# Side-chain changes in a minibinder against an ACT domain protein

An exposed phenylalanine, at the start of a strand just after a serine-aspartate loop, marked the site on the target, an amino acid-binding ACT domain protein from Campylobacterales. With a second phenylalanine and an isoleucine, it formed a hydrophobic patch bordered by charged residues.

Target sequence (possibly a single domain): MSKIIKQLSVFVENKKGELSDITTLLASSNVSIKSINLSDASDFGILRLIVSDNDKAKAILNEAGFSSRFTDVFAVEVSDHIGSFNSVIKALAKENINIEYTYTLSNAQIGAFIFKVSDRELTHAIKTLESDGINLLSEV

Starting minibinder, 67 residues: GDAERAKARALIAEVRRFLKEFAAGSPQFETLARRFVRRLENTNFSPDEIRRRFRSFLKALAILDNQ

This is the structural model for those sequences.
């Protein structure tokens, strides 16, 4: 199975009610949020969502007037042993793969992190981590 | 004034960073985003005009993305 996970990337402005509107739309449509991360910006941001139903979420948000796109990411299981996260970082760094961002995957029973690398390096990053025995999730 | 110009430059930098992430993965969208940012950089738009143009650009991208 593919190890590529779809993140829903939503344009948001720094104004009252923006996040509440998005989360209310998803909740009222029975789409759960498995992880959420807001990029830092003064006027604009990207709300990064891992959701239970990607196509439904994107359709609902677009119908409500929000601009969104899917972003290819991957999810890495990281044990609670000291140095487990560092092992992932070092494996990618050894191959000169830049991590654009990472954030925790909420509701995972085992510690997991979302990672974004350039689309050009995505397949290489996945292969590198798997060859080092690092477990990637096929689904979230 | 100088304050408005500085605000416009900061806003353009923010738009560039946003579009680097948001348009990624489509050569078409990456090309459109680069052209849009270049126009903002080469034209003396006010911050309010930059915001209006950016919102319109994103809506156009979203329409294309749904096709």
């Amino acid at each position: 199975m593919s190890k590529i996970i779809k993140q829903l990337s939503v344009f948001v402005e720094n104004k009252k009610g923006e996040l509440s509107d998005i989360t209310t739309l998803l909740a009222s449509s029975n789409v759960s949020i498995k992880s959420i991360n807001l990029s830092d910006a003064s006027d604009f941001g990207i709300l990064r969502l891992i959701v239970s139903d990607n196509d439904k979420a994107k359709a609902i948000l677009n119908e409500a007037g929000f601009s969104s796109r899917f972003t290819d990411v991957f999810a890495v299981e990281v044990s609670d042993h000291i140095g487990s996260f560092n092992s992932v970082i070092k494996a990618l760094a050894k191959e000169n793969i830049n991590i654009e961002y990472t954030y925790t995957l909420s509701n995972a029973q085992i510690g997991a992190f979302i990672f974004k690398v350039s689309d050009r390096e995505l397949t290489h990053a996945i292969k590198t981590l798997e060859s080092d025995g690092i477990n990637l999730l096929s689904e979230v | 004034g100088d304050a408005e110009r500085a605000k416009a430059r900061a806003l353009i930098a923010e738009v560039r960073r946003f579009l680097k992430e948001f348009a990624a993965g489509s050569p078409q969208f990456e090309t459109l985003a680069r052209r849009f940012v270049r126009r903002l950089e080469n034209t003396n738009f006010s911050p309010d005009e930059i915001r209006r143009r950016f919102r319109s650009f994103l809506k156009a991208l979203a329409i294309l993305d749904n096709q």

The binder's first and third helices covered this patch, target F44, F11 and I46. Every structure and outcome described here was predicted by computation, and none was measured. Each variant was made from, and compared with, the parent sequence, meaning the best design up to that point.

## R55S

The change R55S, in binder helix 3, left the score about level. The arginine had formed a salt bridge with target E13, whereas serine made no lasting contact. The binder also adopted a different pose, which obscured the value of the bridge itself. The change was not kept.

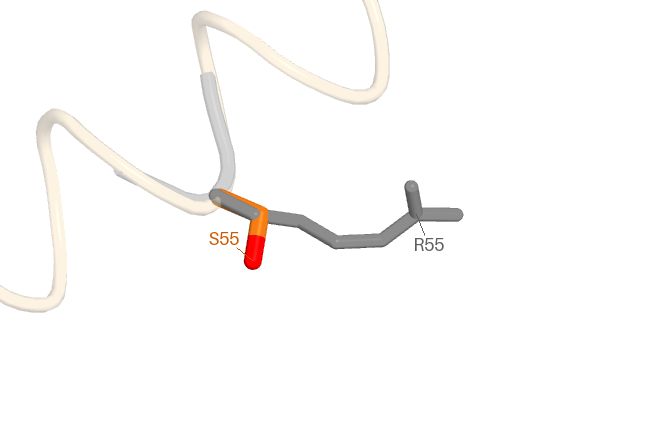
R55S, with the old binder laid onto the new pose, the old side chain gray and the new one orange; target residues, otherwise blue, are too distant to be drawn. Each close-up shows one of several predicted models, with close polar atoms joined by dashes; the discussion ignores those that don't recur across predictions.

## D65W

The D65W variant was inferior by the score and was dropped. In helix 3, the aspartate had paired with target K58 and R69. Tryptophan still lay against R69 but formed neither salt bridge, suggesting that bulk was a poor substitute for negative charge beside these basic residues.

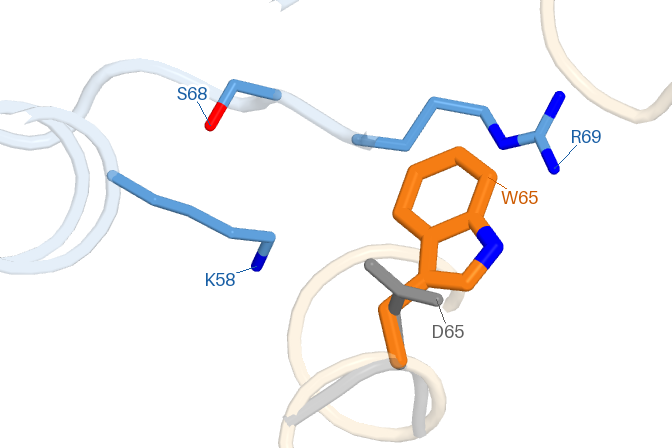
D65W beside target K58, S68 and R69.

## A62D

A62D proved superior by the score and entered the parent sequence. Alanine in helix 3 had simply rested against target S67, and aspartate added a hydrogen bond to that serine. This bond may have outweighed the losses nearby, where binder D65 parted from target R69 and binder N66 from target N62.

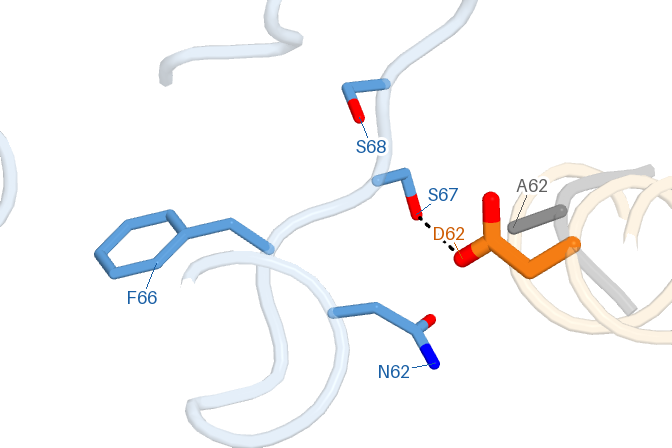
A62D with target N62, F66, S67 and S68.

## F18Y and A23T

Together, F18Y and A23T were far inferior by the score and were discarded. Binder F18, in helix 1, had contacted target F11, G45 and I46. Tyrosine left F11, reached target A41 and hydrogen-bonded to the backbone of target F44. Its hydroxyl may have drawn the ring off part of the hydrophobic patch, although the change was not tested alone. Binder residue 23 only grazed target R69 in either form.

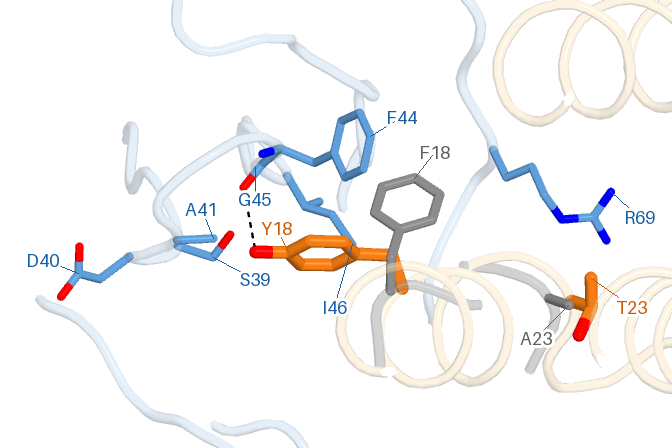
F18Y and A23T with target residues including A41, F44, G45, I46 and R69.

## V15A and D65N

The variant carrying V15A and D65N was far inferior to the parent sequence by the score. In helix 1, alanine still touched target F44, though with less hydrophobic surface than valine. Asparagine reduced the salt bridge with target K58 to a marginal contact. Either loss could have mattered, and neither change was retained.

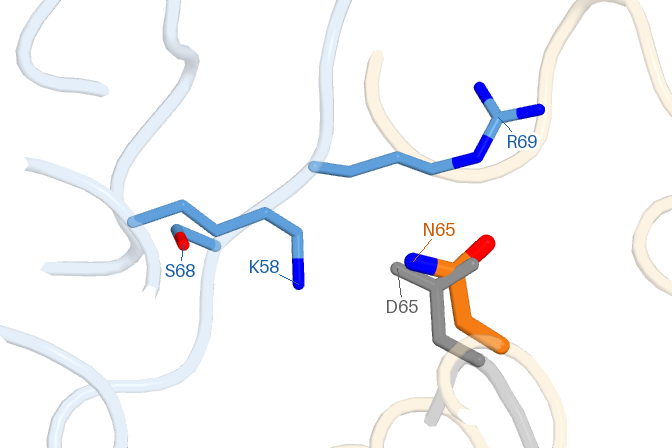
D65N near target K58, S68 and R69.

## E14Y and R55G

Combining E14Y with R55G gave a far inferior score, so the parent sequence stood. Binder E14 had hydrogen-bonded to target S42 and the backbone of D43 and F44, while tyrosine lay against target F11 and F44 instead. Glycine gave up the salt bridge to target E13 and may have destabilized helix 3. The pose shifted as well, leaving the cause unresolved.

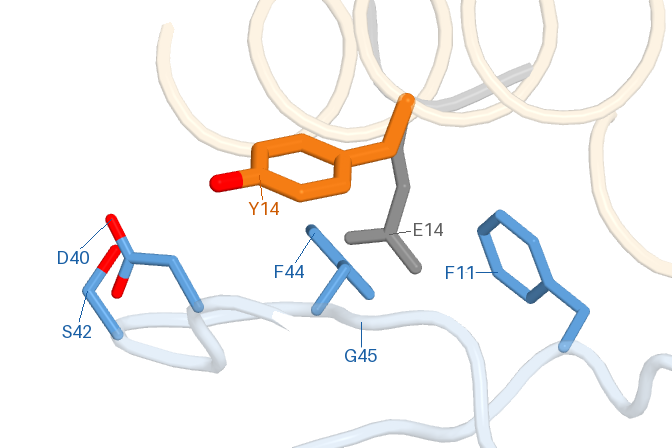
E14Y, with the old binder laid onto the new pose, among target F11, D40, S42, F44 and G45.

## F29Y and R55M

By the score, F29Y with R55M was far inferior, and the pair was set aside. In helix 2, tyrosine contacted target R69 as phenylalanine had. Methionine replaced the salt bridge to target E13 with packing against target F11 and E13, and binder K59 lost its hydrogen bond to the backbone of target G65. Placing a nonpolar group beside the glutamate may have been costly, but so may the added hydroxyl.

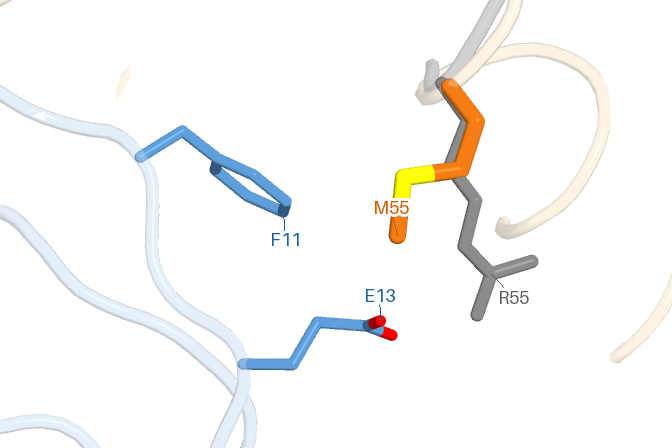
R55M beside target F11 and E13.

## F18I and F54L

The changes F18I and F54L were superior by the score, and both were carried forward. Isoleucine kept the contacts with target F11, G45 and I46 and added F44, while leucine still met both target phenylalanines. Binder F22 also gained contact with target F11. Smaller aliphatic side chains may have fitted the aromatic patch more closely, though neither change could be credited alone.

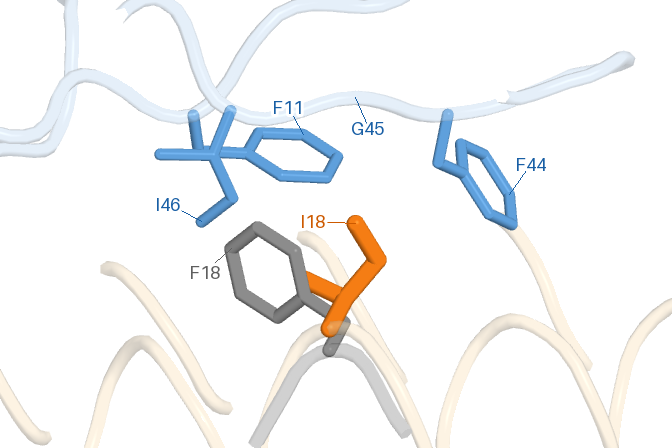
F18I against target F11, F44, G45 and I46.

## E21F

On its own, E21F was far inferior by the score and was rejected. The helix 1 glutamate had formed a salt bridge with target R48 and a hydrogen bond with target Y101 while lying against I46. Phenylalanine touched target S9, I46 and T71 but could supply neither polar interaction, and the backbone of binder G25 lost its bond to target D119. This edge of the site appeared to favor a carboxylate.

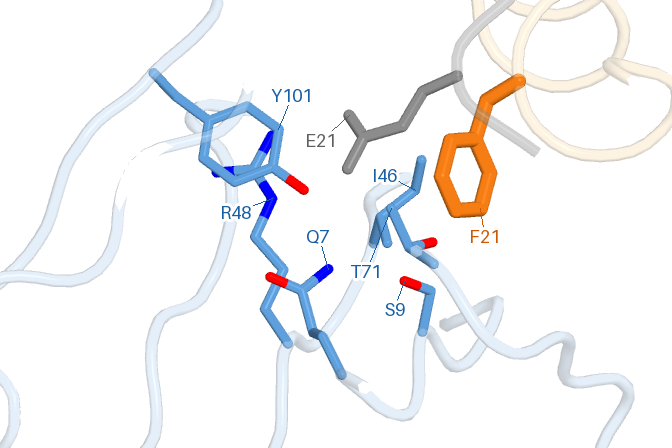
E21F among target Q7, S9, I46, R48, T71 and Y101.

## A23L and A24P

A23L with A24P yielded an inferior score and went no further. Leucine, like alanine, only brushed target R69. In the binder loop, A24 had made a backbone hydrogen bond to that arginine, whereas proline merely leaned against it. Binder G25, F29 and D65 also lost interactions, so the constrained proline backbone may have reshaped the turn.

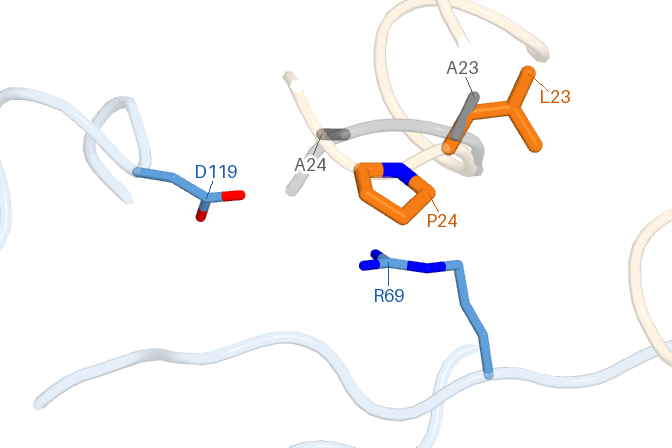
A23L and A24P with target R69 and D119.

## E14V

E14V was comparable to the parent sequence by the score and was not adopted. Valine exchanged the hydrogen bonds to target S42, D43 and F44 for nonpolar contact with F44, and it removed a negative charge near D43. Binder E21 gained hydrogen bonds to target Q7 and S9. The gains and losses plausibly cancelled.

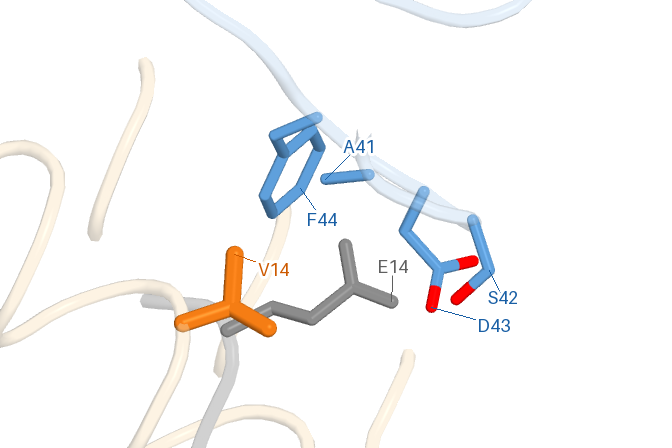
E14V beside target A41, S42, D43 and F44.

## D2P and F29H

With D2P and F29H, the score was essentially unchanged, and the parent sequence stayed. Binder residue 2 had no persistent target contact before or after. Histidine lost the contact that binder F29 had made with target R69. That contact seemed dispensable, at least in the different pose this variant took.

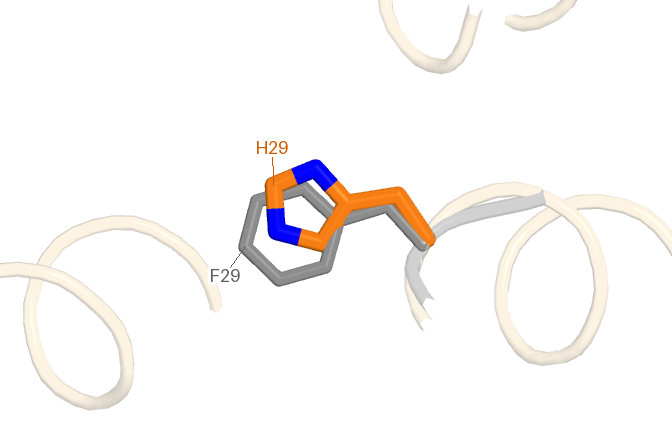
F29H, with the old binder laid onto the new pose and no target residue near enough to draw.

## R17D

The charge reversal R17D made little difference to the score and was not kept. The helix 1 arginine had only skimmed target S39, D40 and F44, and aspartate made no regular contact, consistent with a peripheral position.

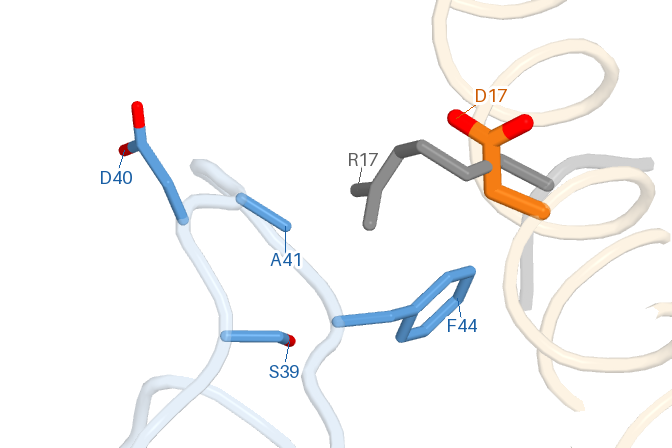
R17D with target S39, D40, A41 and F44.

## R17K and F29Y

Pairing R17K with F29Y produced a variant that was inferior by the score and was dropped. Lysine lost the arginine's faint contacts, tyrosine no longer rested on target R69, and the binder sat differently. Because position 17 had tolerated aspartate and F29Y had appeared in another inferior variant, the tyrosine was the likelier cause, though it was never isolated.

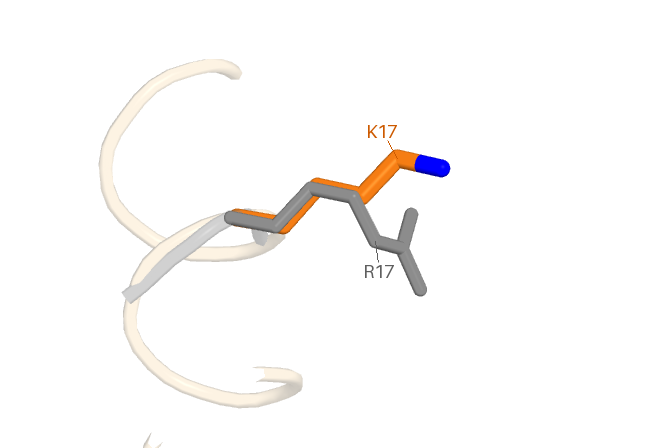
R17K, with the old binder laid onto the new pose and no target residue within drawing range.

## A23D and R55H

A23D and R55H were jointly inferior by the score, and neither was retained. Binder residue 23 traded a glancing contact with target R69 for one with target D119, a like charge for aspartate. Histidine touched target F11 and made a hydrogen bond to target E13 in place of the salt bridge. The loss of hydrogen bonds from binder E21 to target Y101 and from binder A24 to target R69 may also have contributed.

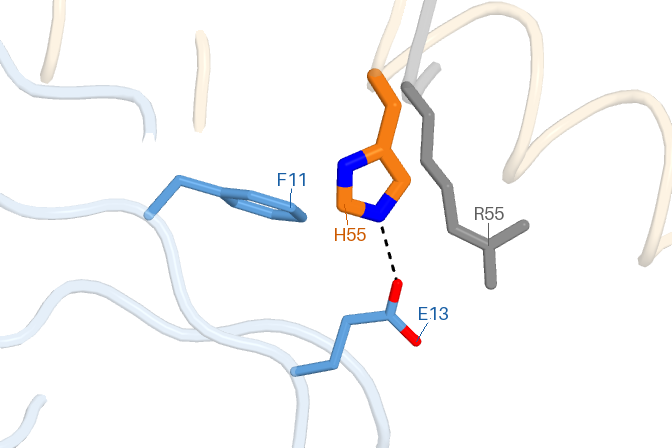
R55H next to target F11 and E13.

## K59A and D65M

The variant with K59A and D65M scored as inferior and was set aside. Alanine removed a slight contact with target S67. In an altered pose, methionine lay against target R69 and bonded to it through the backbone, but the salt bridge to target K58 was gone. The result again fitted a preference for an acid at binder position 65.

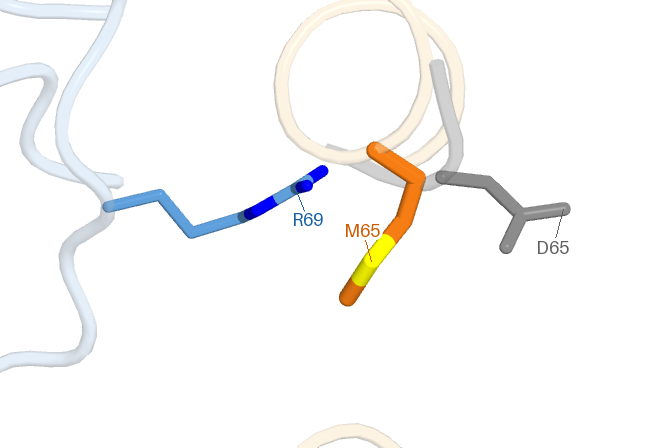
D65M beside target R69, with the old binder laid onto the new pose.

## L11F and F22L

L11F with F22L, both in helix 1, was superior by the score and became the parent sequence. The new binder F11 met target D43 and F44 as leucine had. Binder L22 kept the contact with target I46 and the backbone bond to R69, but packed against target S9 instead of F11, S67, S68 and R69. Binder R51 switched its salt bridge from target D43 to E13. The pair may have seated the helix better, but their contributions were not separated.

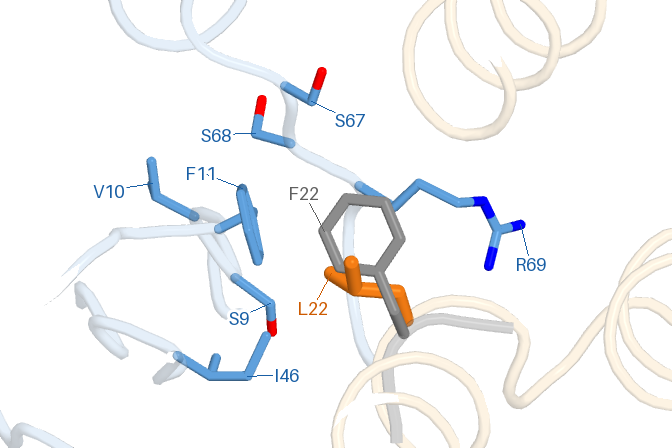
F22L among target S9, V10, F11, I46, S67, S68 and R69.

## E14D and L58V

Shortening two side chains through E14D and L58V gave a variant far inferior by the score, which was discarded. Aspartate lost the glutamate's hydrogen bonds to target S42, D43 and F44, and valine in helix 3 lost the leucine's contact with target F11. Both retained their chemical character but apparently lacked the reach, and either could have caused the decline.

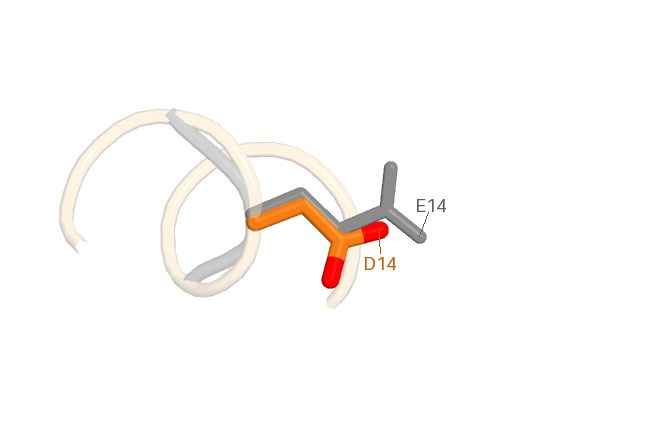
E14D, with the old binder laid onto the new pose and no target residue close enough to show.

## The final design and the preferences of the site

The best design carried L11F, F18I, F22L, F54L and A62D. It was far superior to the start by the score, and its interface was predicted with confidence.

Final sequence: GDAERAKARAFIAEVRRILKELAAGSPQFETLARRFVRRLENTNFSPDEIRRRLRSFLKALDILDNQ

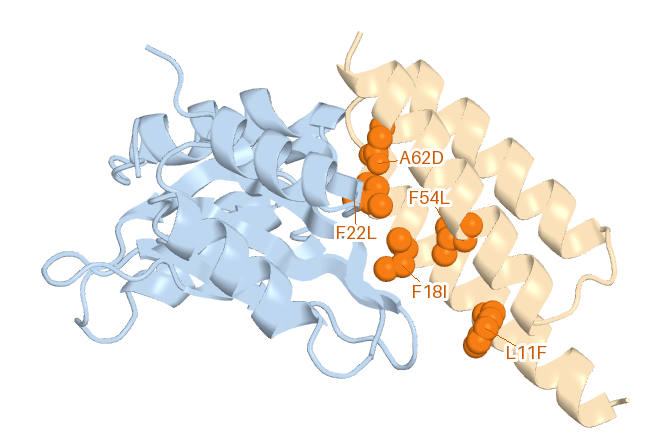
The whole final complex, with the target pale blue, the binder pale orange and side chains that differ from the start as orange spheres.

The predictions favored a hydrophobic center, with binder positions 11, 15, 18, 22, 54 and 58 covering target F11, F44 and I46. The preferred combination had phenylalanine at 11, valine at 15, isoleucine at 18 and leucine at the rest, although all were varied only in pairs.

Around that center, they favored acidic binder residues: E21 facing target R48 and Y101, D62 facing target S67, and D65 facing target K58 and R69. The binder loop at A24 and G25 supplied backbone bonds to target R69 and D119, and binder R51 and R55 paired with target E13. Binder position 14 accepted glutamate or valine, and position 17 tolerated charge reversal.

The clearest changes to avoid, by these predictions, were aromatic replacements for the acids at binder positions 21 and 65. Paired changes also cast doubt on tyrosine at 14, 18 or 29, proline at 24, aspartate at 14, and shorter side chains at 15 or 58. Replacements for R55 were disfavored in pairs too, although serine alone was tolerated in a different pose.